# Side chains at a nanobody–lectin interface

The target is a jacalin-type lectin domain-containing protein from *Canna indica*.

Target sequence: MASEGVMPQGPWGGNRGDVWDMGTANHISNIRIYHIDVVNGISITYDNGQTFNQGQTSDLQFKELKLSDGEYVNKISGRFQYKFNENVILTQLSLATNKGQNIATPDQAGNTFSLTSEAGHKVVGFFGVTNKPSIALAAIGVNVMAT

Starting nanobody, numbered sequentially like the target: QVQLVESGGGLVQAGGSLRLSCAASGNTKTIPVVGWYRQTPGSQRELVATIPSFDEGNAGNTNYVDSVKGRFTISGDNAKNTVYLQMSSLKPEDTAVYYCNLKEIDFPSPKAKMYWGQGTQVTVSS

Modelled complex:
């Protein structure tokens, strides 16, 4: 149908919490990864100014990825580990772009995951799980399409 | 496997209301997230609203695009495996085909699958 060629990848992490999906867009213009000792939240802004927030995205430190025209995320990796009374939580999220930008945070240990693109994948959206008692990201996944 | 059937579309005057339904059938053993999307001719489908799972339809983690906040409400009914989109204060720019989307997440095998309905037309006249 209208979404032919878009494939979900992941999610990676735990399964306890509320599932969410930010949909897809032609261009993601801004990404913020909020953190203390874990990945606490994520904020995504599309070209039309629409912003989606999951987890804790206020009054918290973050790393930010500002994407220029023609720039897209083509690699995602991270780590997850048991935290907060045996809930699986993301302990790192790392994103890289086709134009050489890279962010990763926080710098904590955990089991690793990655999506390594050989065919040139473009991330067009995010989905995941927000852990309910801790309000941190339990899992993250991406909607991708081939470039 | 999963089949989605939308209903409740139609013609309505600006300022009016409609309630869309999305009934899911088939195997939904995993943790689903359900969303409503809309599409006008010549454009890509855009997200309207999402709700995690059919359980408790009123979970606090619903999401809306800004253009519909305060006017549209997404909810679910676990007993009927159905998700609703209550649309009020409708505007001509809400005219579109509305599609239901379900994403199943299978954590033991970290794969997600997406399912789409066939769509239901909403037309808002001035």
């Amino acid at each position: 149908m209208a979404s032919e060629g878009v494939m979900p990848q992941g999610p990676w992490g735990g399964n306890r919490g509320d599932v969410w999906d930010m949909g897809t867009a032609n261009h993601i213009s801004n990404i913020r990864i909020y953190h203390i000792d874990v990945v606490n939240g994520i904020s995504i802004t599309y070209d039309n100014g629409q912003t989606f927030n999951q987890g804790q995205t206020s009054d918290l430190q973050f790393k930010e990825l500002k994407l220029s025209d023609g720039e897209y995320v083509n690699k995602i990796s991270g780590r997850f580990q048991y935290k907060f009374n045996e809930n699986v939580i993301l302990t790192q999220l790392s994103l890289a772009t086709n134009k050489g930008q890279n962010i990763a945070t926080p710098d904590q240990a955990g089991n690793t995951f990655s999506l390594t693109s050989e065919a040139g994948h473009k991330v067009v959206g995010f989905f995941g799980v927000t852990n309910k008692p801790s309000i941190a990201l339990a899992a993250i996944g991406v909607n991708v399409m081939a470039t | 496997q999963v089949q989605l059937v939308e209903s409740g579309g139609g013609l309505v005057q600006a300022g009016g209301s409609l309630r869309l339904s999305c009934a899911a059938s088939g195997n939904t053993k995993t943790i689903p997230v359900v969303g409503w999307y809309r599409q006008t001719p010549g454009s890509q489908r855009e997200l309207v609203a999402t709700i995690p799972s059919f359980d408790e339809g009123n979970a606090g983690n619903t999401n809306y695009v800004d253009s519909v906040k305060g006017r549209f409400t997404i909810s679910g009914d676990n007993a009927k495996n159905t998700v609703y989109l209550q649309m009020s204060s409708l505007k001509p720019e809400d005219t579109a085909v509305y599609y239901c989307n379900l994403k199943e997440i299978d954590f033991p095998s970290p794969k997600a699958k997406m399912y789409w309905g066939q769509g239901t037309q909403v037309t808002v006249s001035s």

The structures and the binding effects described here are all computed; none has been measured.

## Ile105Phe + Lys111Ser

Here Ile105Phe + Lys111Ser is examined, a pair of swaps in CDR3. In the starting design, Ile105 packs against target residues Pro11, Val19 and Phe127, while Lys111 only grazes target Gly10. Binding to the target is predicted to be enhanced by the pair, and both swaps are carried forward in the new incumbent. Phe105 keeps all three of Ile105's contacts and adds target Val129, and Ser111 forms a backbone-to-backbone hydrogen bond with Gly10. Nearby, the binder's Phe107 and Pro110 also gain contacts. A larger hydrophobic side chain at 105 probably helps fill this nonpolar patch, but the pair alone cannot divide the credit.

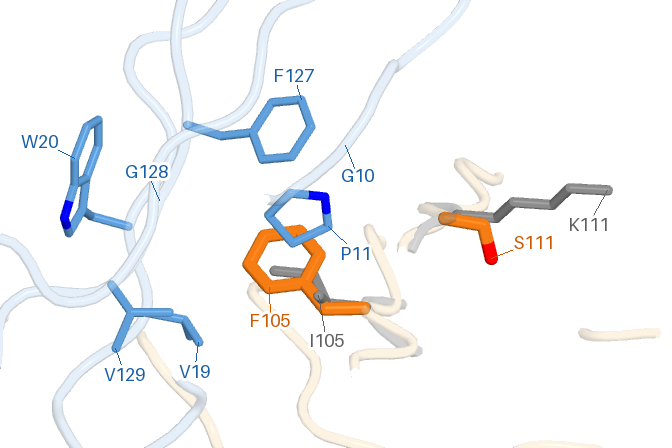
Ile105Phe and Lys111Ser, with the old side chains in gray, the new ones in orange and target residues, including Pro11, Val19, Phe127 and Val129, in blue. The close-ups each come from a single predicted structure, whose polar contacts are dashed; the text counts only contacts that most of the models share.

## Lys103Leu

Lys103, also in CDR3, forms a salt bridge with target Asp21, a hydrogen bond with target Asn143 and a packing contact with target Phe127. The swap replaces it with leucine, which is hydrophobic and uncharged. The Lys103Leu mutant looks like a far worse binder than the incumbent, by prediction, and is set aside. The model finds no reliable placement for Leu103. The likely reason is that leucine cannot answer the negative charge of Asp21.

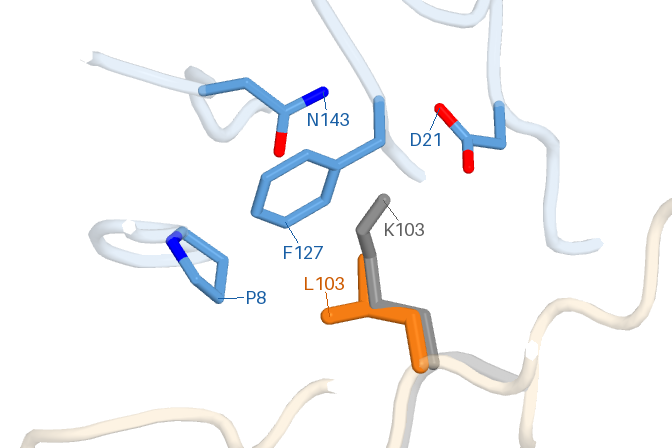
Lys103Leu laid onto the earlier design's pose, with target residues Asp21, Phe127 and Asn143.

## Met114Trp

Near the end of CDR3, Met114 packs on target Val6 and Pro8. The swap puts a much bulkier aromatic residue there. For the Met114Trp mutant, predicted affinity is greatly decreased relative to the incumbent, which stays in place. Trp114 keeps both contacts and adds target Asn143, yet Lys103 loses its hydrogen bond to that same Asn143, and the binder's Ile31 and Val33 lose contacts with target Val19 and Asp21. The larger side chain may be displacing its neighbors, so that its own extra contact is poor compensation.

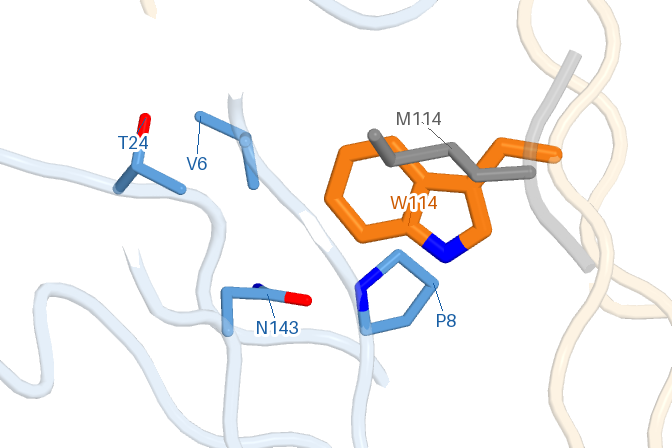
Met114Trp, with target residues Val6, Pro8 and Asn143.

## Phe105His + Ser111Gly

This mutant returns to two CDR3 positions. Phe105 packs on target Pro11, Val19, Phe127 and Val129; Ser111 holds its backbone-to-backbone hydrogen bond with target Gly10. Modeling suggests that, upon Phe105His + Ser111Gly, the binder loses a great deal of affinity for the target, and the incumbent stands. Neither new residue is placed with confidence. Histidine is more polar than phenylalanine and may suit the nonpolar patch poorly, though the glycine swap could also contribute.

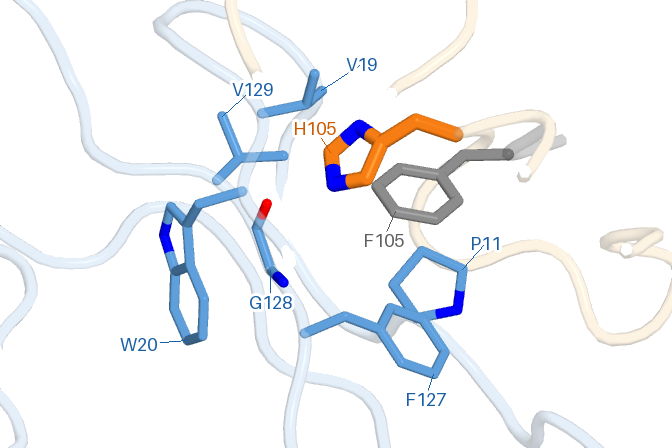
Phe105His laid onto the earlier design's pose, with target residues Pro11, Val19, Phe127 and Val129.

## Phe54Asn + Ser111Asn

Here Phe54Asn + Ser111Asn is examined. Phe54, in CDR2, makes only marginal contact with target Gly17 and Val19, and Ser111 bonds to Gly10 through its backbone. Binding to the target is predicted to be essentially unaffected, so the incumbent is retained. Asn54 has no lasting contact with the target, while Asn111 preserves the backbone hydrogen bond. That bond does not depend directly on side-chain identity, which may be why position 111 accepts the change.

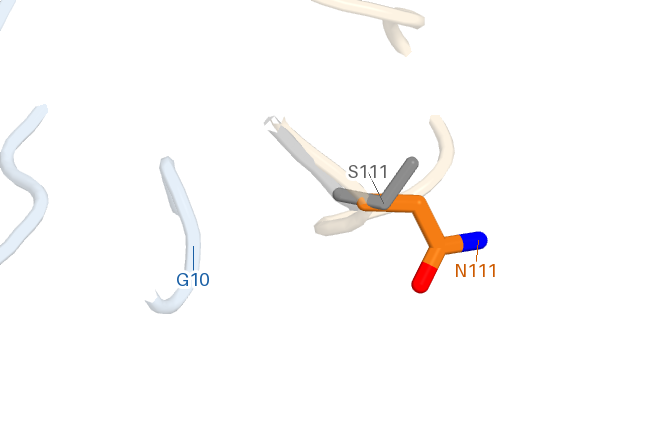
Ser111Asn beside target Gly10.

## Lys103Gln

Lys103 is tested again, this time with a polar but uncharged replacement. What is at stake is the same: the salt bridge with target Asp21, the hydrogen bond with Asn143 and the packing on Phe127. The Lys103Gln mutant looks like a much worse binder than the incumbent, by prediction, and is not kept. Gln103 has no trustworthy modeled position. Since glutamine is polar and leucine is not, the loss they share is lysine's positive charge, which is probably what matters opposite Asp21.

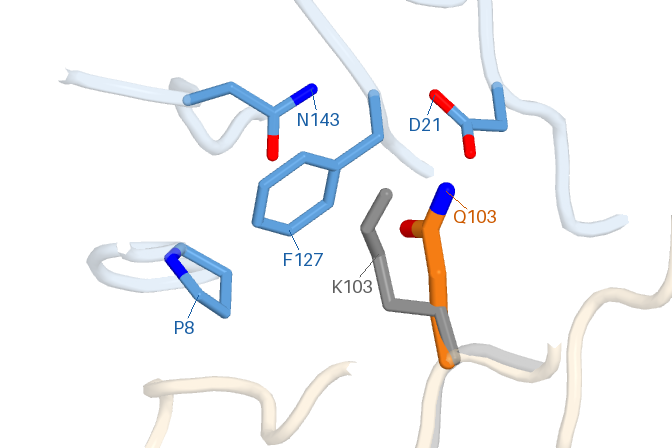
Lys103Gln laid onto the earlier design's pose, with target residues Asp21, Phe127 and Asn143.

## Ser111Lys

This swap restores the starting residue at 111 while leaving Phe105 in place. Ser111 contributes its backbone hydrogen bond to target Gly10. For the Ser111Lys mutant, predicted affinity is matched to the incumbent, which remains unchanged. Lys111 makes the same backbone bond. With serine and lysine interchangeable here, the gain from the opening pair more likely came from Ile105Phe.

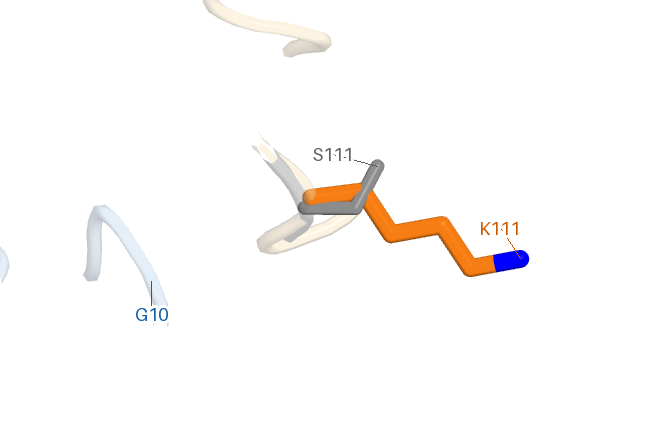
Ser111Lys beside target Gly10.

## Ile31Ser + Lys113Tyr

Ile31, in CDR1, packs on target Asn15 and Val19. Lys113, in CDR3, has no steady contact with the target. Modeling suggests that, upon Ile31Ser + Lys113Tyr, the binder retains its affinity for the target; the incumbent is kept. Ser31 makes only a glancing contact with Val19, and Tyr113 reaches nothing lasting. Elsewhere, Pro110 gains target Pro11 while Phe105 loses Val129. The contact of Ile31 appears to be worth little, unless Tyr113 offsets its loss in a way the contacts do not show.

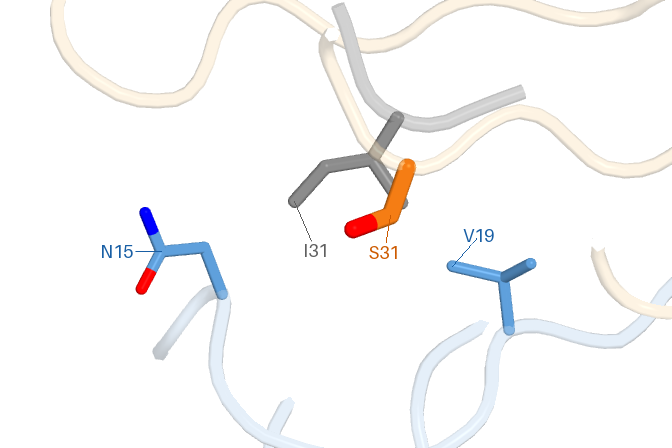
Ile31Ser, with target residues Asn15 and Val19.

## Ile31Val + Phe107Tyr

Here Ile31Val + Phe107Tyr is examined. Ile31 packs on target Asn15 and Val19, whereas Phe107, in CDR3, nestles among target Pro11, Gly13, Gly14, Asn15 and Ala139. Binding to the target is predicted to be diminished by the pair, and neither swap is adopted. Val31 retains Val19 only, and Tyr107 retains Asn15 only. The added hydroxyl group may fit poorly where phenylalanine sat, although the valine swap cannot be fully excluded as a cause.

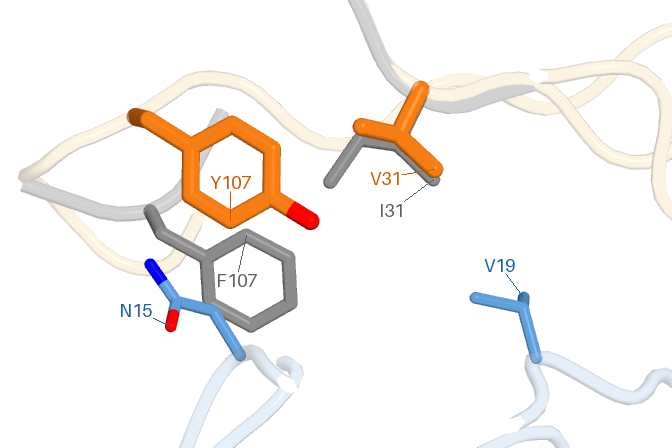
Ile31Val and Phe107Tyr, with the old binder laid onto the new pose beside target residues Asn15 and Val19.

## Phe107His

Now position 107 changes alone, from phenylalanine with its five packing contacts to the smaller, more polar histidine. The Phe107His mutant looks like a worse binder than the incumbent, by prediction, and is dropped. His107 keeps only target Asn15, and Phe105 loses Val129. As with tyrosine, the replacement is more polar than phenylalanine, which is a plausible common reason for the lost packing.

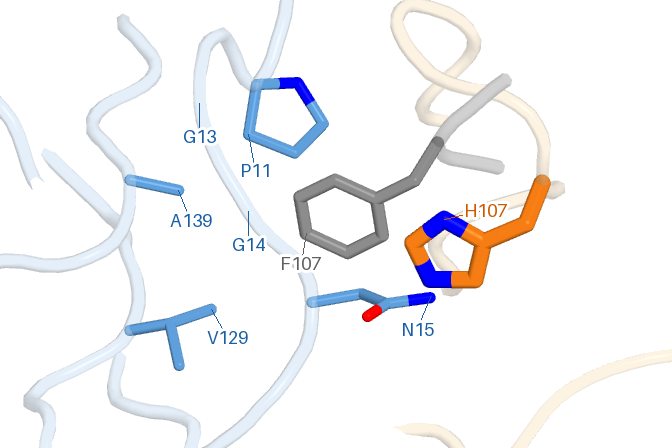
Phe107His, with target residues Pro11, Gly13, Gly14, Asn15 and Ala139.

## Ala112Arg

Ala112, in CDR3, packs on target Pro8 and Phe127 and shares a backbone-to-backbone hydrogen bond with target Gly10. The swap introduces a long, positively charged side chain. For the Ala112Arg mutant, predicted affinity is sharply decreased relative to the incumbent, which stays. Arg112 is not placed with any confidence. Arginine is probably too large for the close packing here, though its charge could also be at fault.

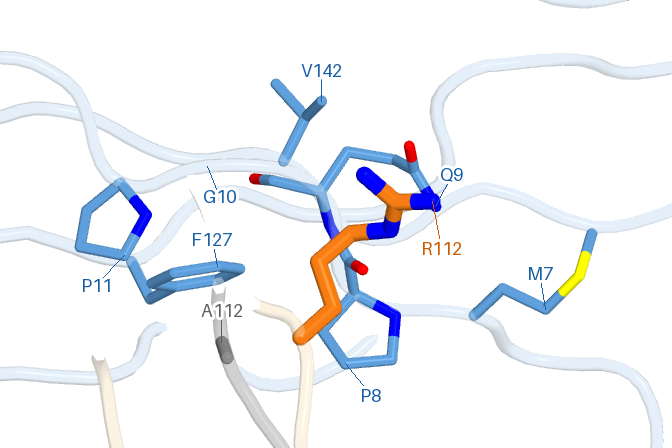
Ala112Arg laid onto the earlier design's pose, with target residues Pro8, Gly10 and Phe127.

## Ala112Leu

The same alanine, with the same contacts, is now exchanged for leucine, which is larger but uncharged. Modeling suggests that, upon Ala112Leu, the binder loses much of its affinity for the target, and alanine is retained. Leu112 likewise lacks a dependable placement. Because arginine and leucine differ in charge but both exceed alanine in size, bulk is the likelier problem.

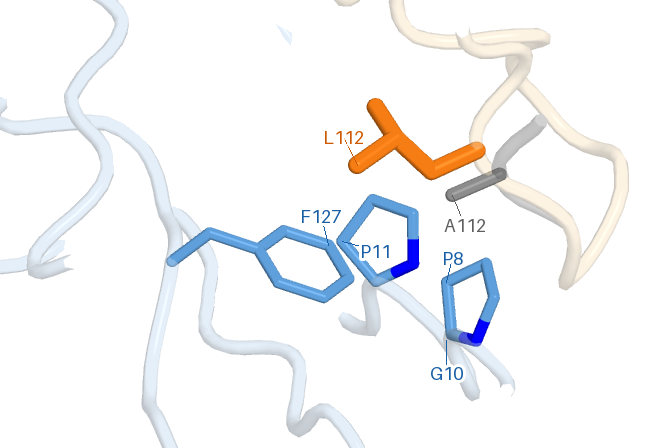
Ala112Leu, with target residues Pro8, Gly10 and Phe127.

## Phe54Tyr + Phe105Ile

Here Phe54Tyr + Phe105Ile is examined. Phe54 barely meets the target, while Phe105 packs on target Pro11, Val19, Phe127 and Val129. Binding to the target is predicted to be strongly diminished, so both phenylalanines stay. Ile105 holds Pro11 and Phe127 but loses Val19 and Val129, Phe107 loses Gly13 and Ala139, and Tyr54 has no steady contact. The smaller side chain at 105 is the likelier cause, given how little Phe54 touches, but the pair does not prove it.

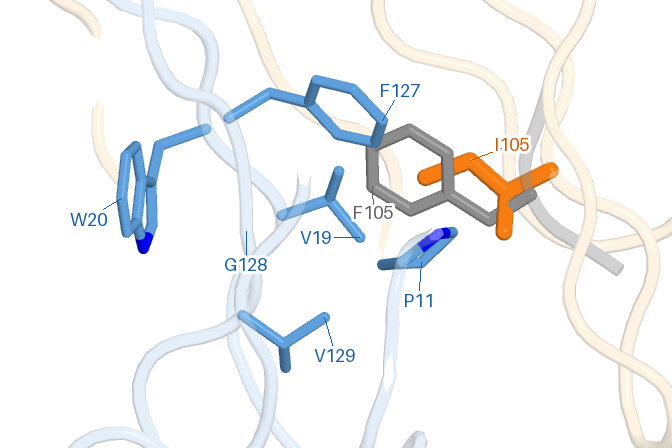
Phe105Ile, with target residues Pro11, Val19, Phe127 and Val129.

## Pro110Tyr

Pro110, in CDR3, packs on target Trp12. The swap offers a larger aromatic side chain with a hydroxyl group. The Pro110Tyr mutant looks like a better binder than the incumbent, by prediction, and Tyr110 is carried forward. It keeps Trp12 and adds target Pro11 and Phe80, while Lys103 gains packing on Asp21. The hydrogen bond between Ser111 and Gly10 disappears. The broader aromatic surface probably more than repays that loss.

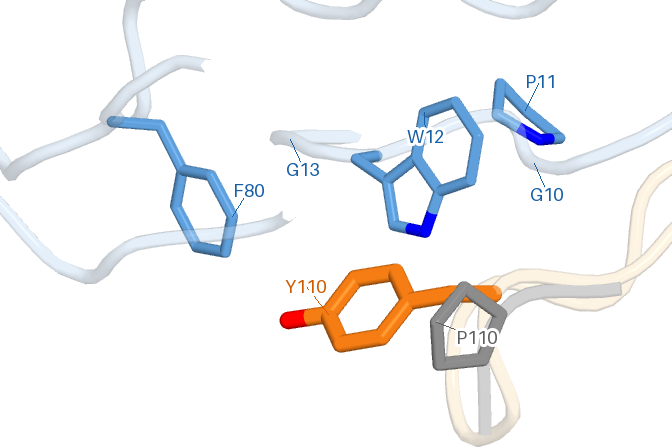
Pro110Tyr, with target residues Pro11, Trp12 and Phe80.

## Ser111Gln + Met114Phe

With Tyr110 in place, Ser111 only brushes target Gly10 and Pro11, and Met114 lightly touches Val6 and Pro8. For the Ser111Gln + Met114Phe mutant, predicted affinity is greatly decreased relative to the incumbent, which is kept. Gln111 touches the target as lightly as serine did. Phe114 packs on Pro8 and Phe127, and the binder's Tyr37 gains a hydrogen bond to Asp21, but Pro52, Asn61 and Val65 each lose a target contact. A rigid aromatic ring at 114 may disturb the fit, though the glutamine swap is not ruled out.

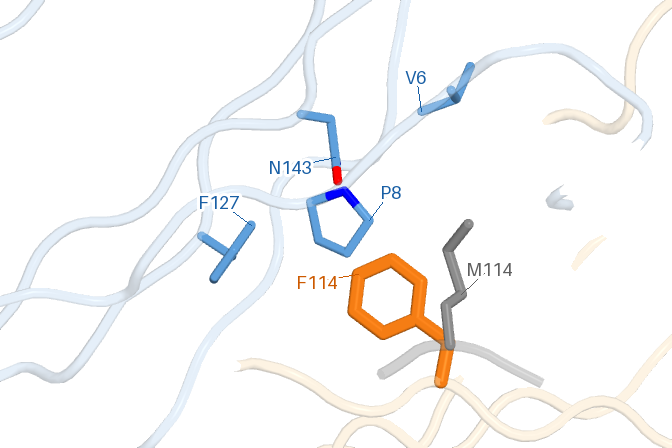
Met114Phe, with target residues Val6, Pro8 and Phe127.

## Pro32Phe

Pro32, in CDR1, lies at the margin of the interface and scarcely reaches target Val19. The swap replaces it with a large aromatic residue. Modeling suggests that, upon Pro32Phe, the binder gains affinity for the target, and Phe32 joins the incumbent. Its contact with Val19 is as slight as before, so the listed contacts do not explain the gain.

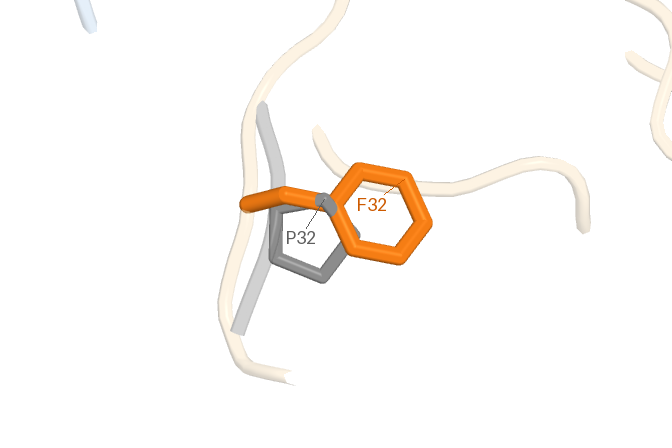
Pro32Phe, with no target residue close enough to be drawn.

## Pro52Glu + Phe105Pro

Here Pro52Glu + Phe105Pro is examined. Pro52, in CDR2, packs on target Val19, and Phe105 packs on Pro11, Val19, Phe127 and Val129. Binding to the target is predicted to be severely diminished, and neither swap is kept. Both new residues lack a reliable placement. Proline lacks the aromatic ring that fills the patch at 105, a likely contributor, but the charged glutamate may also do harm.

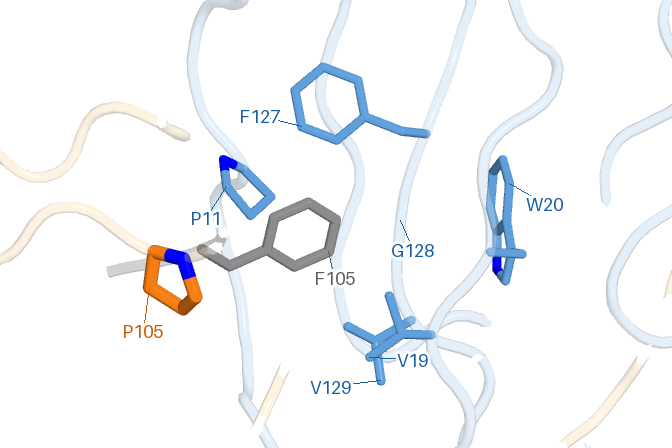
Phe105Pro laid onto the earlier design's pose, with target residues Pro11, Val19, Phe127 and Val129.

## The best design

The last incumbent is the best overall: the starting nanobody with Pro32Phe, Ile105Phe, Pro110Tyr and Lys111Ser. It is predicted to bind far better than the start.

Final nanobody: QVQLVESGGGLVQAGGSLRLSCAASGNTKTIFVVGWYRQTPGSQRELVATIPSFDEGNAGNTNYVDSVKGRFTISGDNAKNTVYLQMSSLKPEDTAVYYCNLKEFDFPSYSAKMYWGQGTQVTVSS

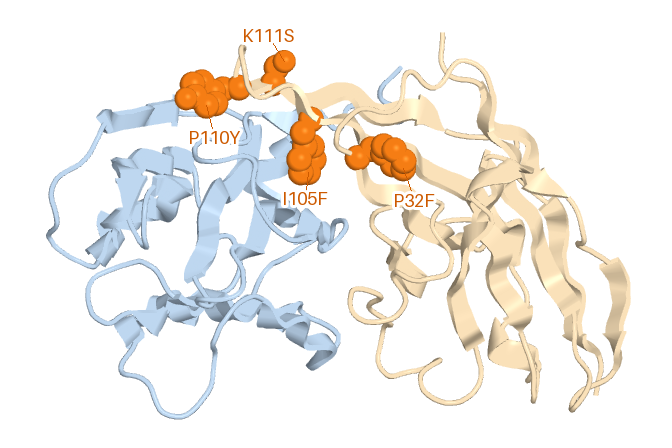
The whole final complex, with the target in pale blue, the binder in pale orange and the side chains that differ from the start as orange spheres.

## What this target wants from a binder

The predictions favor a CDR3 that pairs one well-placed positive charge with snug nonpolar packing. Position 103 calls for lysine, facing target Asp21; neither leucine nor glutamine substitutes for it. Position 105 favors phenylalanine against Pro11, Val19, Phe127 and Val129. Isoleucine, histidine and proline all fare far worse there, though each was tested alongside a second swap. Position 107 also favors phenylalanine, and more polar rings are best avoided.

Position 110 rewards tyrosine beside Trp12, Pro11 and Phe80. Position 112 should stay small, as alanine is. Position 114 favors methionine: tryptophan alone is strongly unfavorable, and phenylalanine fails in company with another swap.

Other positions look more forgiving. Position 111 accepts serine, lysine or asparagine, and swaps at 31, 54 and 113 can be neutral in the combinations tried. Phenylalanine at 32 is favored for reasons the contacts leave open. Design effort is therefore best spent on protecting Lys103, the two phenylalanines and the tight space around Ala112, then on seeking new aromatic contacts at the rim.